# Reshaping a nanobody's grip on adenylate kinase, one residue at a time

The target was adenylate kinase from Candidatus Berkelbacteria, a member of the enzyme family that shuttles phosphate between adenine nucleotides. The binder was a nanobody of 122 residues. Every structure here was modelled, and whether each replacement helped or hurt binding was likewise a computed prediction that no experiment has checked.

Target sequence: MSSKLIITILGEPGSGKGTQAERIAKNFNVAHIETGGLIRKFIQTDPQAKARYMQGKLQPNAIVAELVEKEIVKLKNKRFILDPFPLNLEQIDFLSLMVKKYQLSKPVIIYLKVDKKIALKRILARTDKRKDDSLDIAVKRIDQYSKNLKKIISSIDCHFYIIRINGNPSRLKVEQEITKKLLKIIRENKIY

Starting nanobody sequence: QVQLQESGGGLVQAGGSLRLSCAASGRTYGISRMGWFRQAPGKEREFVAAVTWTGGSTYNADSVKGRFTISRDNAKNTVSLQMNSLKPEDTAVYYCAAVVLAAEGVNEYDYWGQGTQVTVSS

Residues were numbered sequentially along each chain, not by an antibody numbering scheme.

In the starting model, the nanobody sat across two helical stretches of the target and the loops beside them. Its CDR1 reached in two directions: R27 formed a salt bridge with the target's D133, while R33 hydrogen-bonded to Y53 and lay against M54. From CDR2, T52 and Y59 also met M54. The long CDR3 did much of the remaining work. N107 and Y109 covered the target's 53–57 region, E104 reached G36, and D110 paired with K140 and R141, next to I137.

At each step below, one replacement was made in the best design so far, called the parent. A useful exercise is to guess the result from the old residue's contacts before reading on.

## 1. N107R

N107, in CDR3, used its side chain to hydrogen-bond to the backbone of the target's Y53 and K57, and it rested against Y53 and G56. The replacement put a long, positively charged arginine there.

Predicted affinity was lower than the parent's, so the starting design was kept. R107 made only slight contact with G56, and the binding pose shifted. R33 lost its hydrogen bond to the Y53 side chain, and V100 lost its contacts with I137 and R141, although A50 gained one with M54. Arginine was probably too large to take over asparagine's compact, polar role.

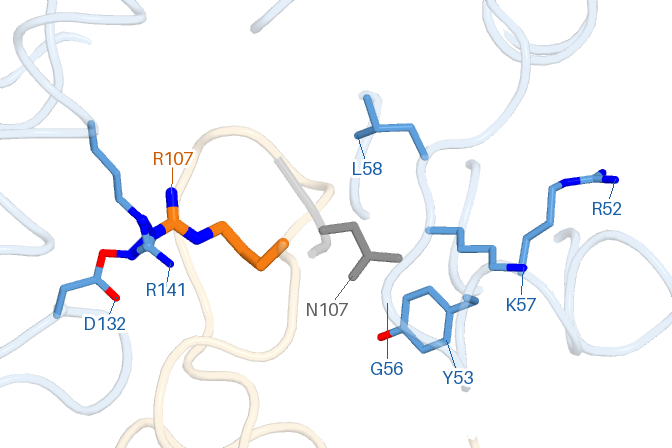
N107R beside target residues Y53, G56 and K57, with the old side chain in gray, the new one in orange and the target's residues in blue. Dashes in these pictures mark polar contacts in a single prediction; the text counts only contacts that most of the models share.

## 2. Y29F

Y29, in CDR1, lay against the target's K129. Replacing it with phenylalanine kept the aromatic ring and removed the hydroxyl group.

The variant was a better predicted binder than the starting design and became the new parent. F29 now rested against T127, and A50 in CDR2 touched M54. The old hydroxyl had no recorded hydrogen bond to the target, so a less polar ring may simply have suited this spot better.

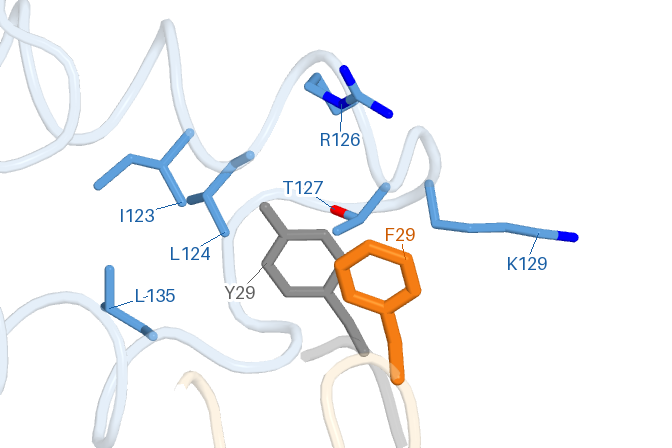
Y29F beside target residues T127 and K129.

## 3. T52W

T52, in CDR2, made a small contact with the target's M54. The replacement was tryptophan, the largest of the standard side chains.

The calculation disfavored it, and the Y29F parent stayed in place. W52 touched more of the target, reaching I43 and Y53 as well as M54. Meanwhile R33 lost its hydrogen bond to the Y53 side chain, and Y59 lost its contact with K50. The likely lesson is that the bulk of tryptophan disturbed neighbors whose contacts mattered more than the new ones.

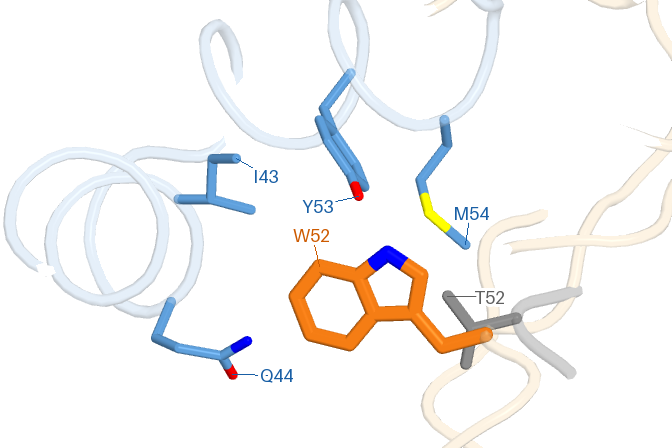
T52W beside target residues I43, Y53 and M54.

## 4. N107M

In the parent, N107 still hydrogen-bonded to the backbone of Y53 and K57, and it nestled against Y53, G56 and K57. Methionine offered a flexible, hydrophobic side chain instead.

This variant underperformed the parent in silico and was not carried forward. The pose shifted, and M107 ended up against G36. E104 and Y111 gained hydrogen bonds to the target's backbone, at G16 and R126, but R33 lost contact with M54, Y59 with K50, and V100 with I137. Methionine's side chain could not replace the asparagine's hydrogen bonds, which probably counted against it.

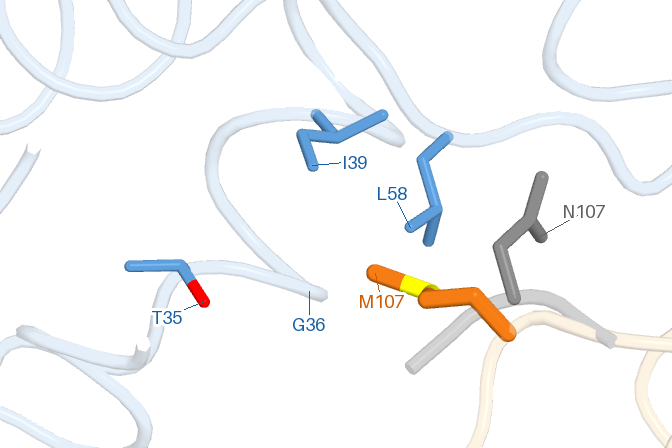
N107M, with the old binder laid onto the new pose, beside target residues T35, G36 and L58.

## 5. G105S

G105, in CDR3, came only lightly into contact with the target's L58 and L87. Serine added a small polar side chain.

The replacement was predicted to impair binding, so the parent was unchanged. S105 made light contact with L58, P84, L87 and Y145, but the pose moved. Y59 lost its contact with K50, and V100 lost both its contact with I137 and its backbone hydrogen bond to R141. Even a small side chain may have been too much for this position.

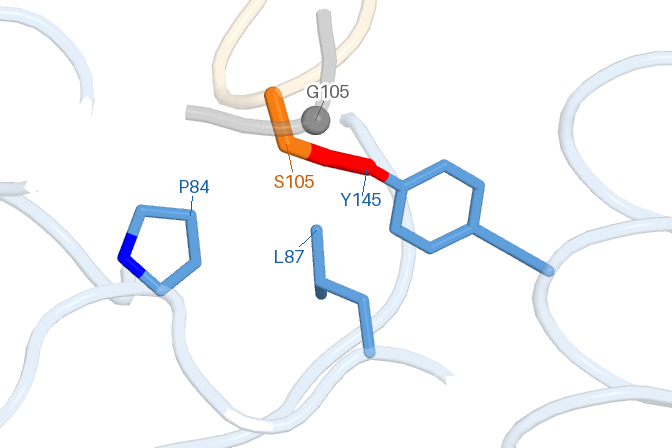
G105S, with the old binder laid onto the new pose, beside target residues P84, L87 and Y145.

## 6. R33H

R33, in CDR1, was heavily engaged: its side chain hydrogen-bonded to the backbone of Y53 and M54 and to the Y53 side chain, while also lying against both residues. Histidine is shorter and usually carries less positive charge.

Predicted affinity was much lower, and the parent stood. The model gave no reliable placement for the variant, so its new contacts cannot be read. A plausible reason is that histidine could not span the same set of hydrogen bonds.

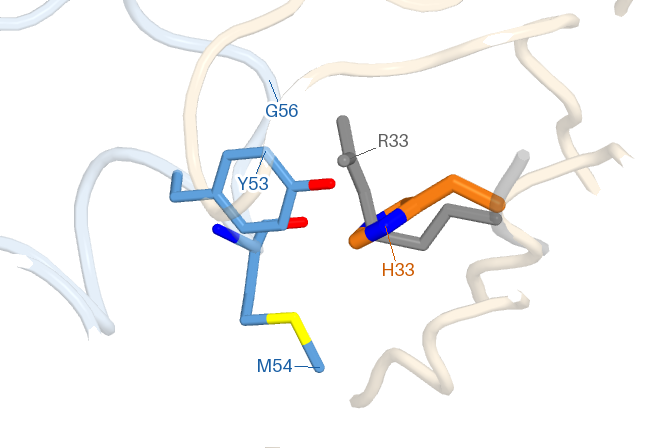
R33H, laid onto the earlier design's pose, beside target residues Y53, M54 and G56.

## 7. L101D

L101, in CDR3, lightly touched the target's I137 and R141. Aspartate exchanged its hydrophobic side chain for a negatively charged one.

In silico, the variant fell far behind the parent, which was retained. D101 did form a salt bridge with R126, and R27 and Q1 picked up new contacts nearby. But the pose shifted, R33 lost its hydrogen bond to the Y53 backbone, and V100 let go of I137 and R141. One new charge pair apparently did not repay the loss of a hydrophobic residue and the disruption around it.

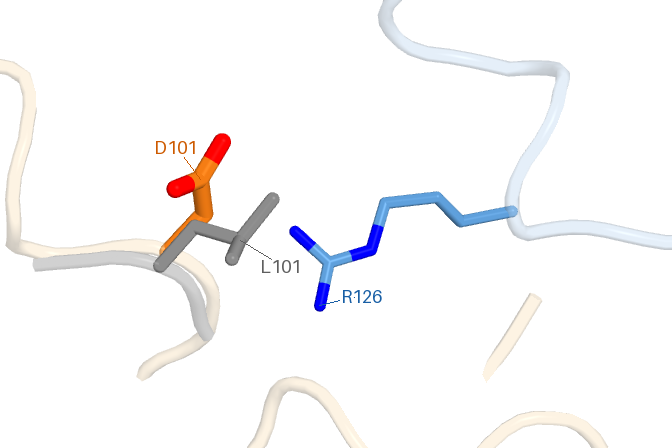
L101D, with the old binder laid onto the new pose, beside target residue R126.

## 8. D110W

D110, in CDR3, formed salt bridges with the target's K140 and R141 and also lay against I137. Tryptophan brought a large, uncharged aromatic side chain.

The calculation strongly disfavored this replacement, leaving the parent as it was. No dependable pose emerged, so the fate of individual contacts is unknown. Tryptophan cannot form salt bridges with K140 and R141, which is the simplest likely explanation.

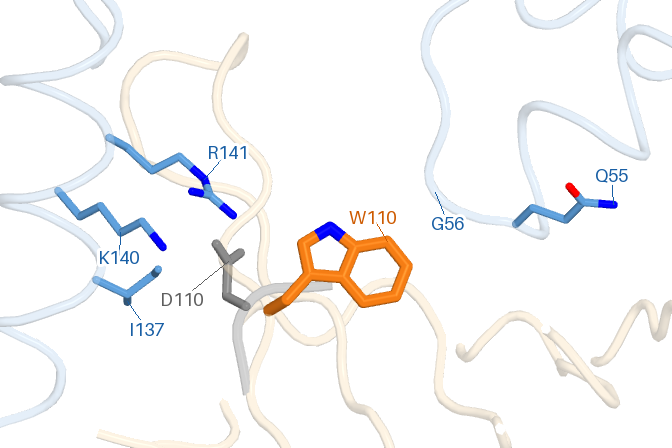
D110W, laid onto the earlier design's pose, beside target residues I137, K140 and R141.

## 9. D110H

The same aspartate, with its salt bridges to K140 and R141 and its contact with I137, was next replaced by histidine, which is polar but not negatively charged.

It proved a poorer predicted binder than the parent and was set aside. H110 kept a hydrogen bond to R141 but lost the salt bridges and the contact with I137. Nearby, V100 also lost I137, and E108 lost its salt bridge with K140. A hydrogen bond alone probably could not make up for the missing negative charge.

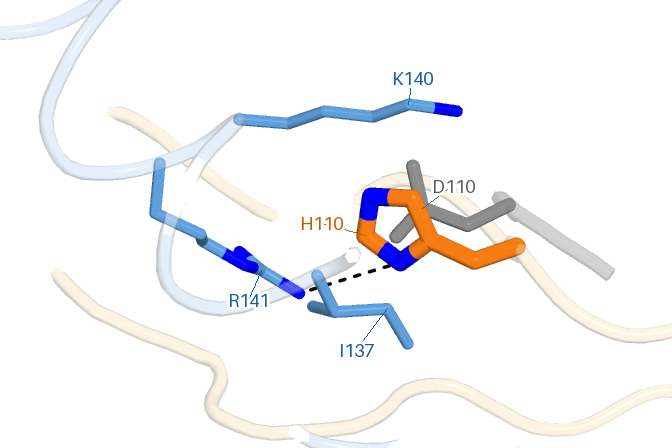
D110H beside target residues I137, K140 and R141.

## 10. Y109R

Y109, in CDR3, used its side chain to hydrogen-bond to the backbone of the target's M54, and its ring lay over Q55 and G56. Arginine replaced the ring with a long, charged chain.

Predicted affinity dropped sharply, and the parent remained the best design. The variant had no trustworthy pose, so its contacts offer no direct explanation. Loss of the aromatic ring is a reasonable suspect.

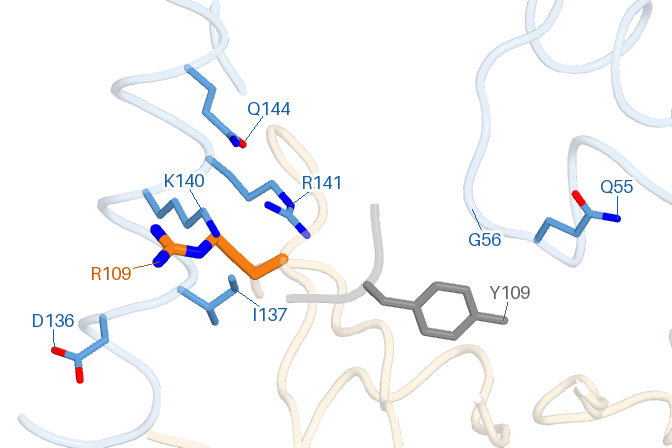
Y109R, laid onto the earlier design's pose, beside target residues Q55, G56 and K140.

## 11. Y59I

Y59, in CDR2, rested against the target's K50, A51 and M54. Isoleucine stayed hydrophobic but was smaller and had no ring.

The result was a much poorer predicted binder, and the parent was kept. Yet I59 touched the same three residues, so the listed contacts do not explain the size of the drop. The smaller surface of isoleucine may have contributed.

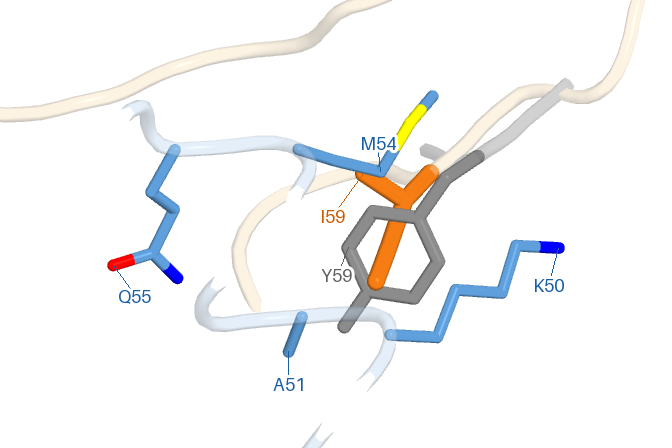
Y59I beside target residues K50, A51 and M54.

## 12. D110N

D110 again held K140 and R141 by salt bridges and lay against I137. Asparagine is nearly the same size as aspartate but has no charge, making this a close test of charge itself.

The variant was predicted to bind less well than the parent, which was retained. N110 kept its contact with I137 but lost both salt bridges, and E108 lost its own with K140. E104 gained a salt bridge with K17, though it also came close to the like-charged D83. The missing negative charge at position 110 is the likeliest cause.

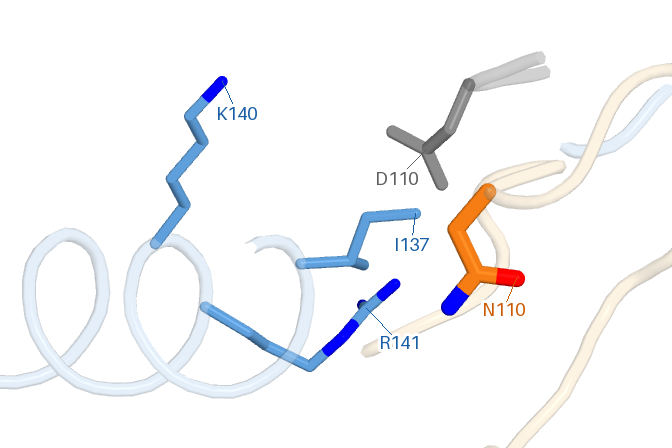
D110N beside target residues I137, K140 and R141.

## 13. S57R

S57, in CDR2, hydrogen-bonded to the target's K50. Arginine was much larger and positively charged.

In silico, this replacement did far worse than the parent and was dropped. No clear pose was found. Placing a positive charge near the positively charged K50 was probably unfavorable.

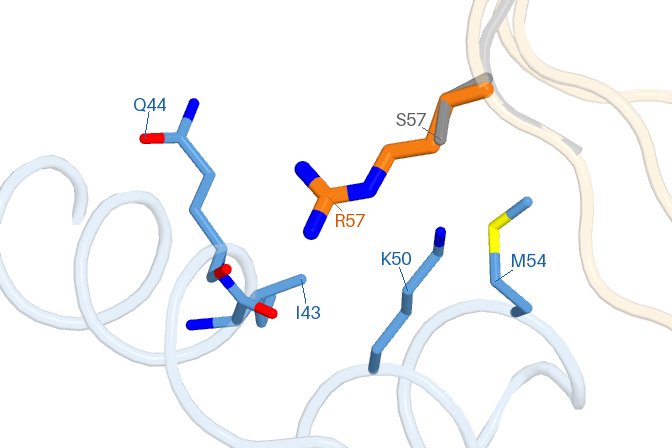
S57R, laid onto the earlier design's pose, beside target residues I43, K50 and M54.

## 14. S57G

The same serine, with its hydrogen bond to K50, was then replaced by glycine, which has no side chain to offer.

Predicted affinity was lower, so the parent did not change. G57 made only a faint contact with M54, and the hydrogen bond to K50 was gone. That loss is the likely reason.

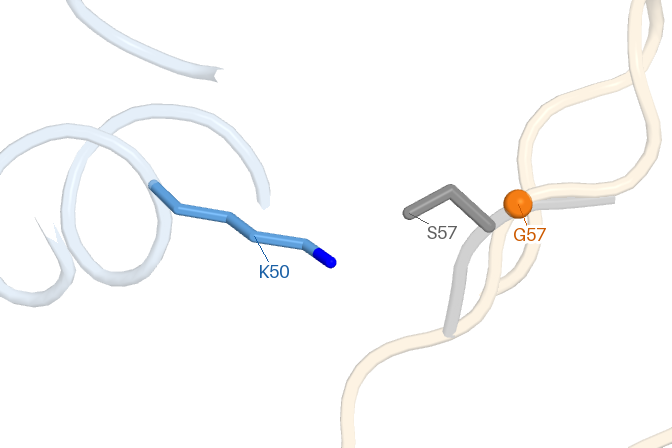
S57G beside target residue K50.

## 15. R27L

R27, in CDR1, formed a salt bridge with the target's D133 and lay against it. Leucine gave up the charge for a compact hydrophobic side chain.

The calculation favored the variant, and it became the new parent, carrying both Y29F and R27L. L27 rested against D133 and S134. Contacts alone do not explain why losing a salt bridge should help; one possibility is that leucine avoided the cost of stripping water from a charged arginine.

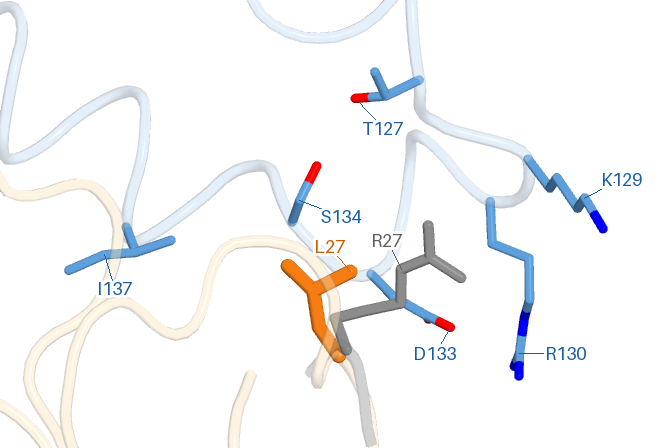
R27L beside target residues D133 and S134.

## 16. N107R

This replacement was made again, now in the parent carrying Y29F and R27L. N107 still hydrogen-bonded to the backbone of Y53 and K57 and rested against Y53 and G56.

Arginine was predicted to impair binding severely, and the parent was kept. R107 only grazed G56, and the pose shifted. L27 lost contact with D133, V100 with I137, and L101 lost its backbone hydrogen bond to R141. As before, the loss of asparagine's hydrogen bonds probably mattered.

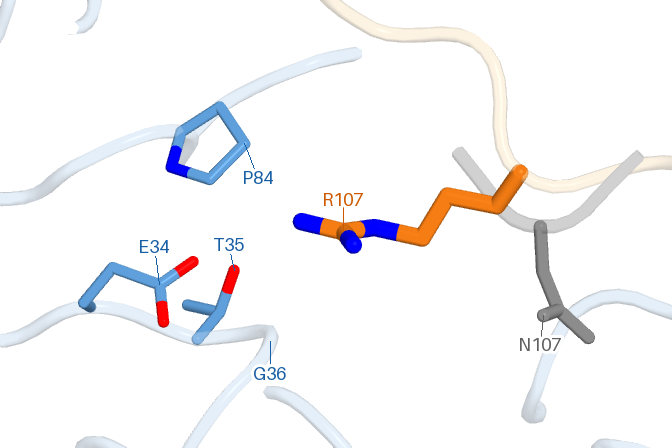
N107R, with the old binder laid onto the new pose, beside target residues E34, G36 and P84.

## 17. E104D

E104, in CDR3, used its side chain to hydrogen-bond to the backbone of the target's G36 and lay against G36 and P84, despite sitting near the like-charged E34. Aspartate kept the negative charge on a shorter side chain.

Predicted affinity was about the same, so the parent stayed. D104 lost the G36 contacts but kept P84, and its backbone hydrogen-bonded to Y145. These gains and losses may have roughly balanced.

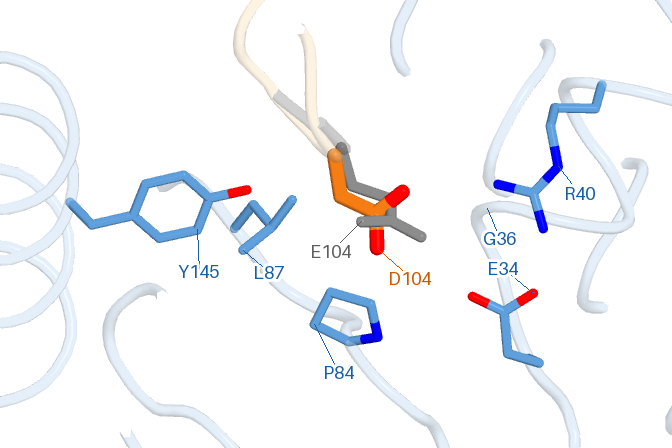
E104D beside target residues E34, G36, P84 and Y145.

## 18. N107I

N107 held its familiar place, hydrogen-bonded to the backbone of Y53 and K57 and resting against Y53 and G56. Isoleucine was hydrophobic and branched.

It was a far poorer predicted binder than the parent, and its pose could not be modelled with confidence. Isoleucine's side chain cannot form hydrogen bonds, which likely explains at least part of the drop.

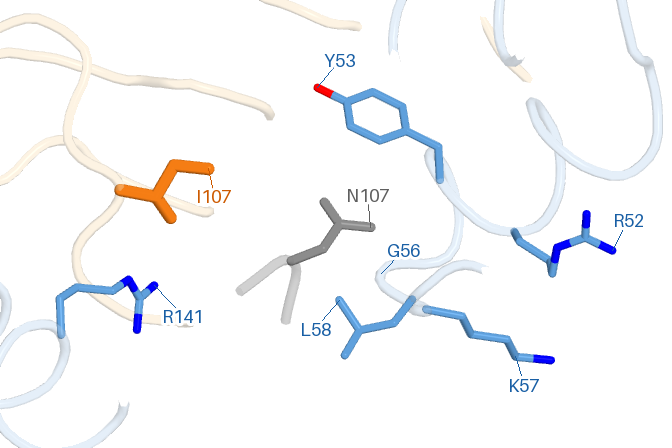
N107I, laid onto the earlier design's pose, beside target residues Y53, G56 and K57.

## The final design

The best design carried two replacements, Y29F and R27L, and its predicted affinity was higher than that of the starting nanobody. Its modelled interface deserves moderate confidence.

Final nanobody sequence: QVQLQESGGGLVQAGGSLRLSCAASGLTFGISRMGWFRQAPGKEREFVAAVTWTGGSTYNADSVKGRFTISRDNAKNTVSLQMNSLKPEDTAVYYCAAVVLAAEGVNEYDYWGQGTQVTVSS

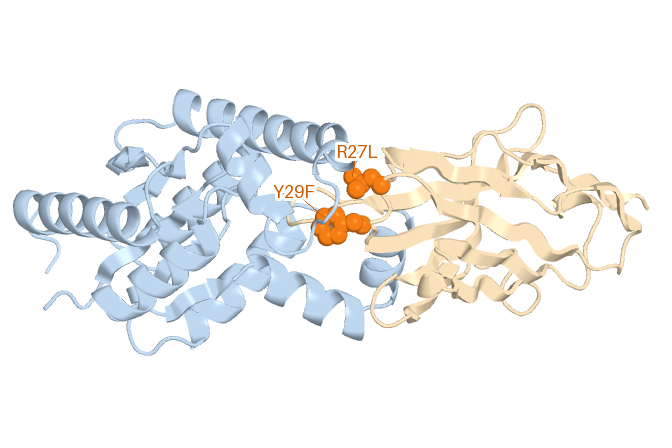
The whole final complex, with the target in pale blue, the binder in pale orange and the side chains changed from the start, at positions 27 and 29, as orange spheres.

## What this target wants from a binder

The predictions favored keeping a negative charge at binder position 110, facing the target's K140 and R141: tryptophan, histidine and asparagine all did worse there. At 107, they favored asparagine, whose side chain can hydrogen-bond to the backbone of Y53 and K57; arginine, methionine and isoleucine all fell short.

Around the target's 50–56 stretch, the calculations favored arginine at 33 and tyrosine at 59 and 109. They also favored a small, polar serine at 57 over either arginine or glycine, and threonine at 52 over tryptophan. In CDR3, glycine at 105 outscored serine, and leucine at 101 outscored aspartate. Most of these positions saw only one or two alternatives, so the preferences are tentative.

At the CDR1 edge, less polar side chains did better: phenylalanine at 29 and leucine at 27. Position 104 tolerated either acidic residue. V100, T58 and E108 also made contacts in the final model, but none was replaced, so their importance remains untested.

The broader advice from these predictions is to protect the polar and charged contacts at the center, avoid adding bulk where the fit is close, and judge a new contact by what its neighbors lose.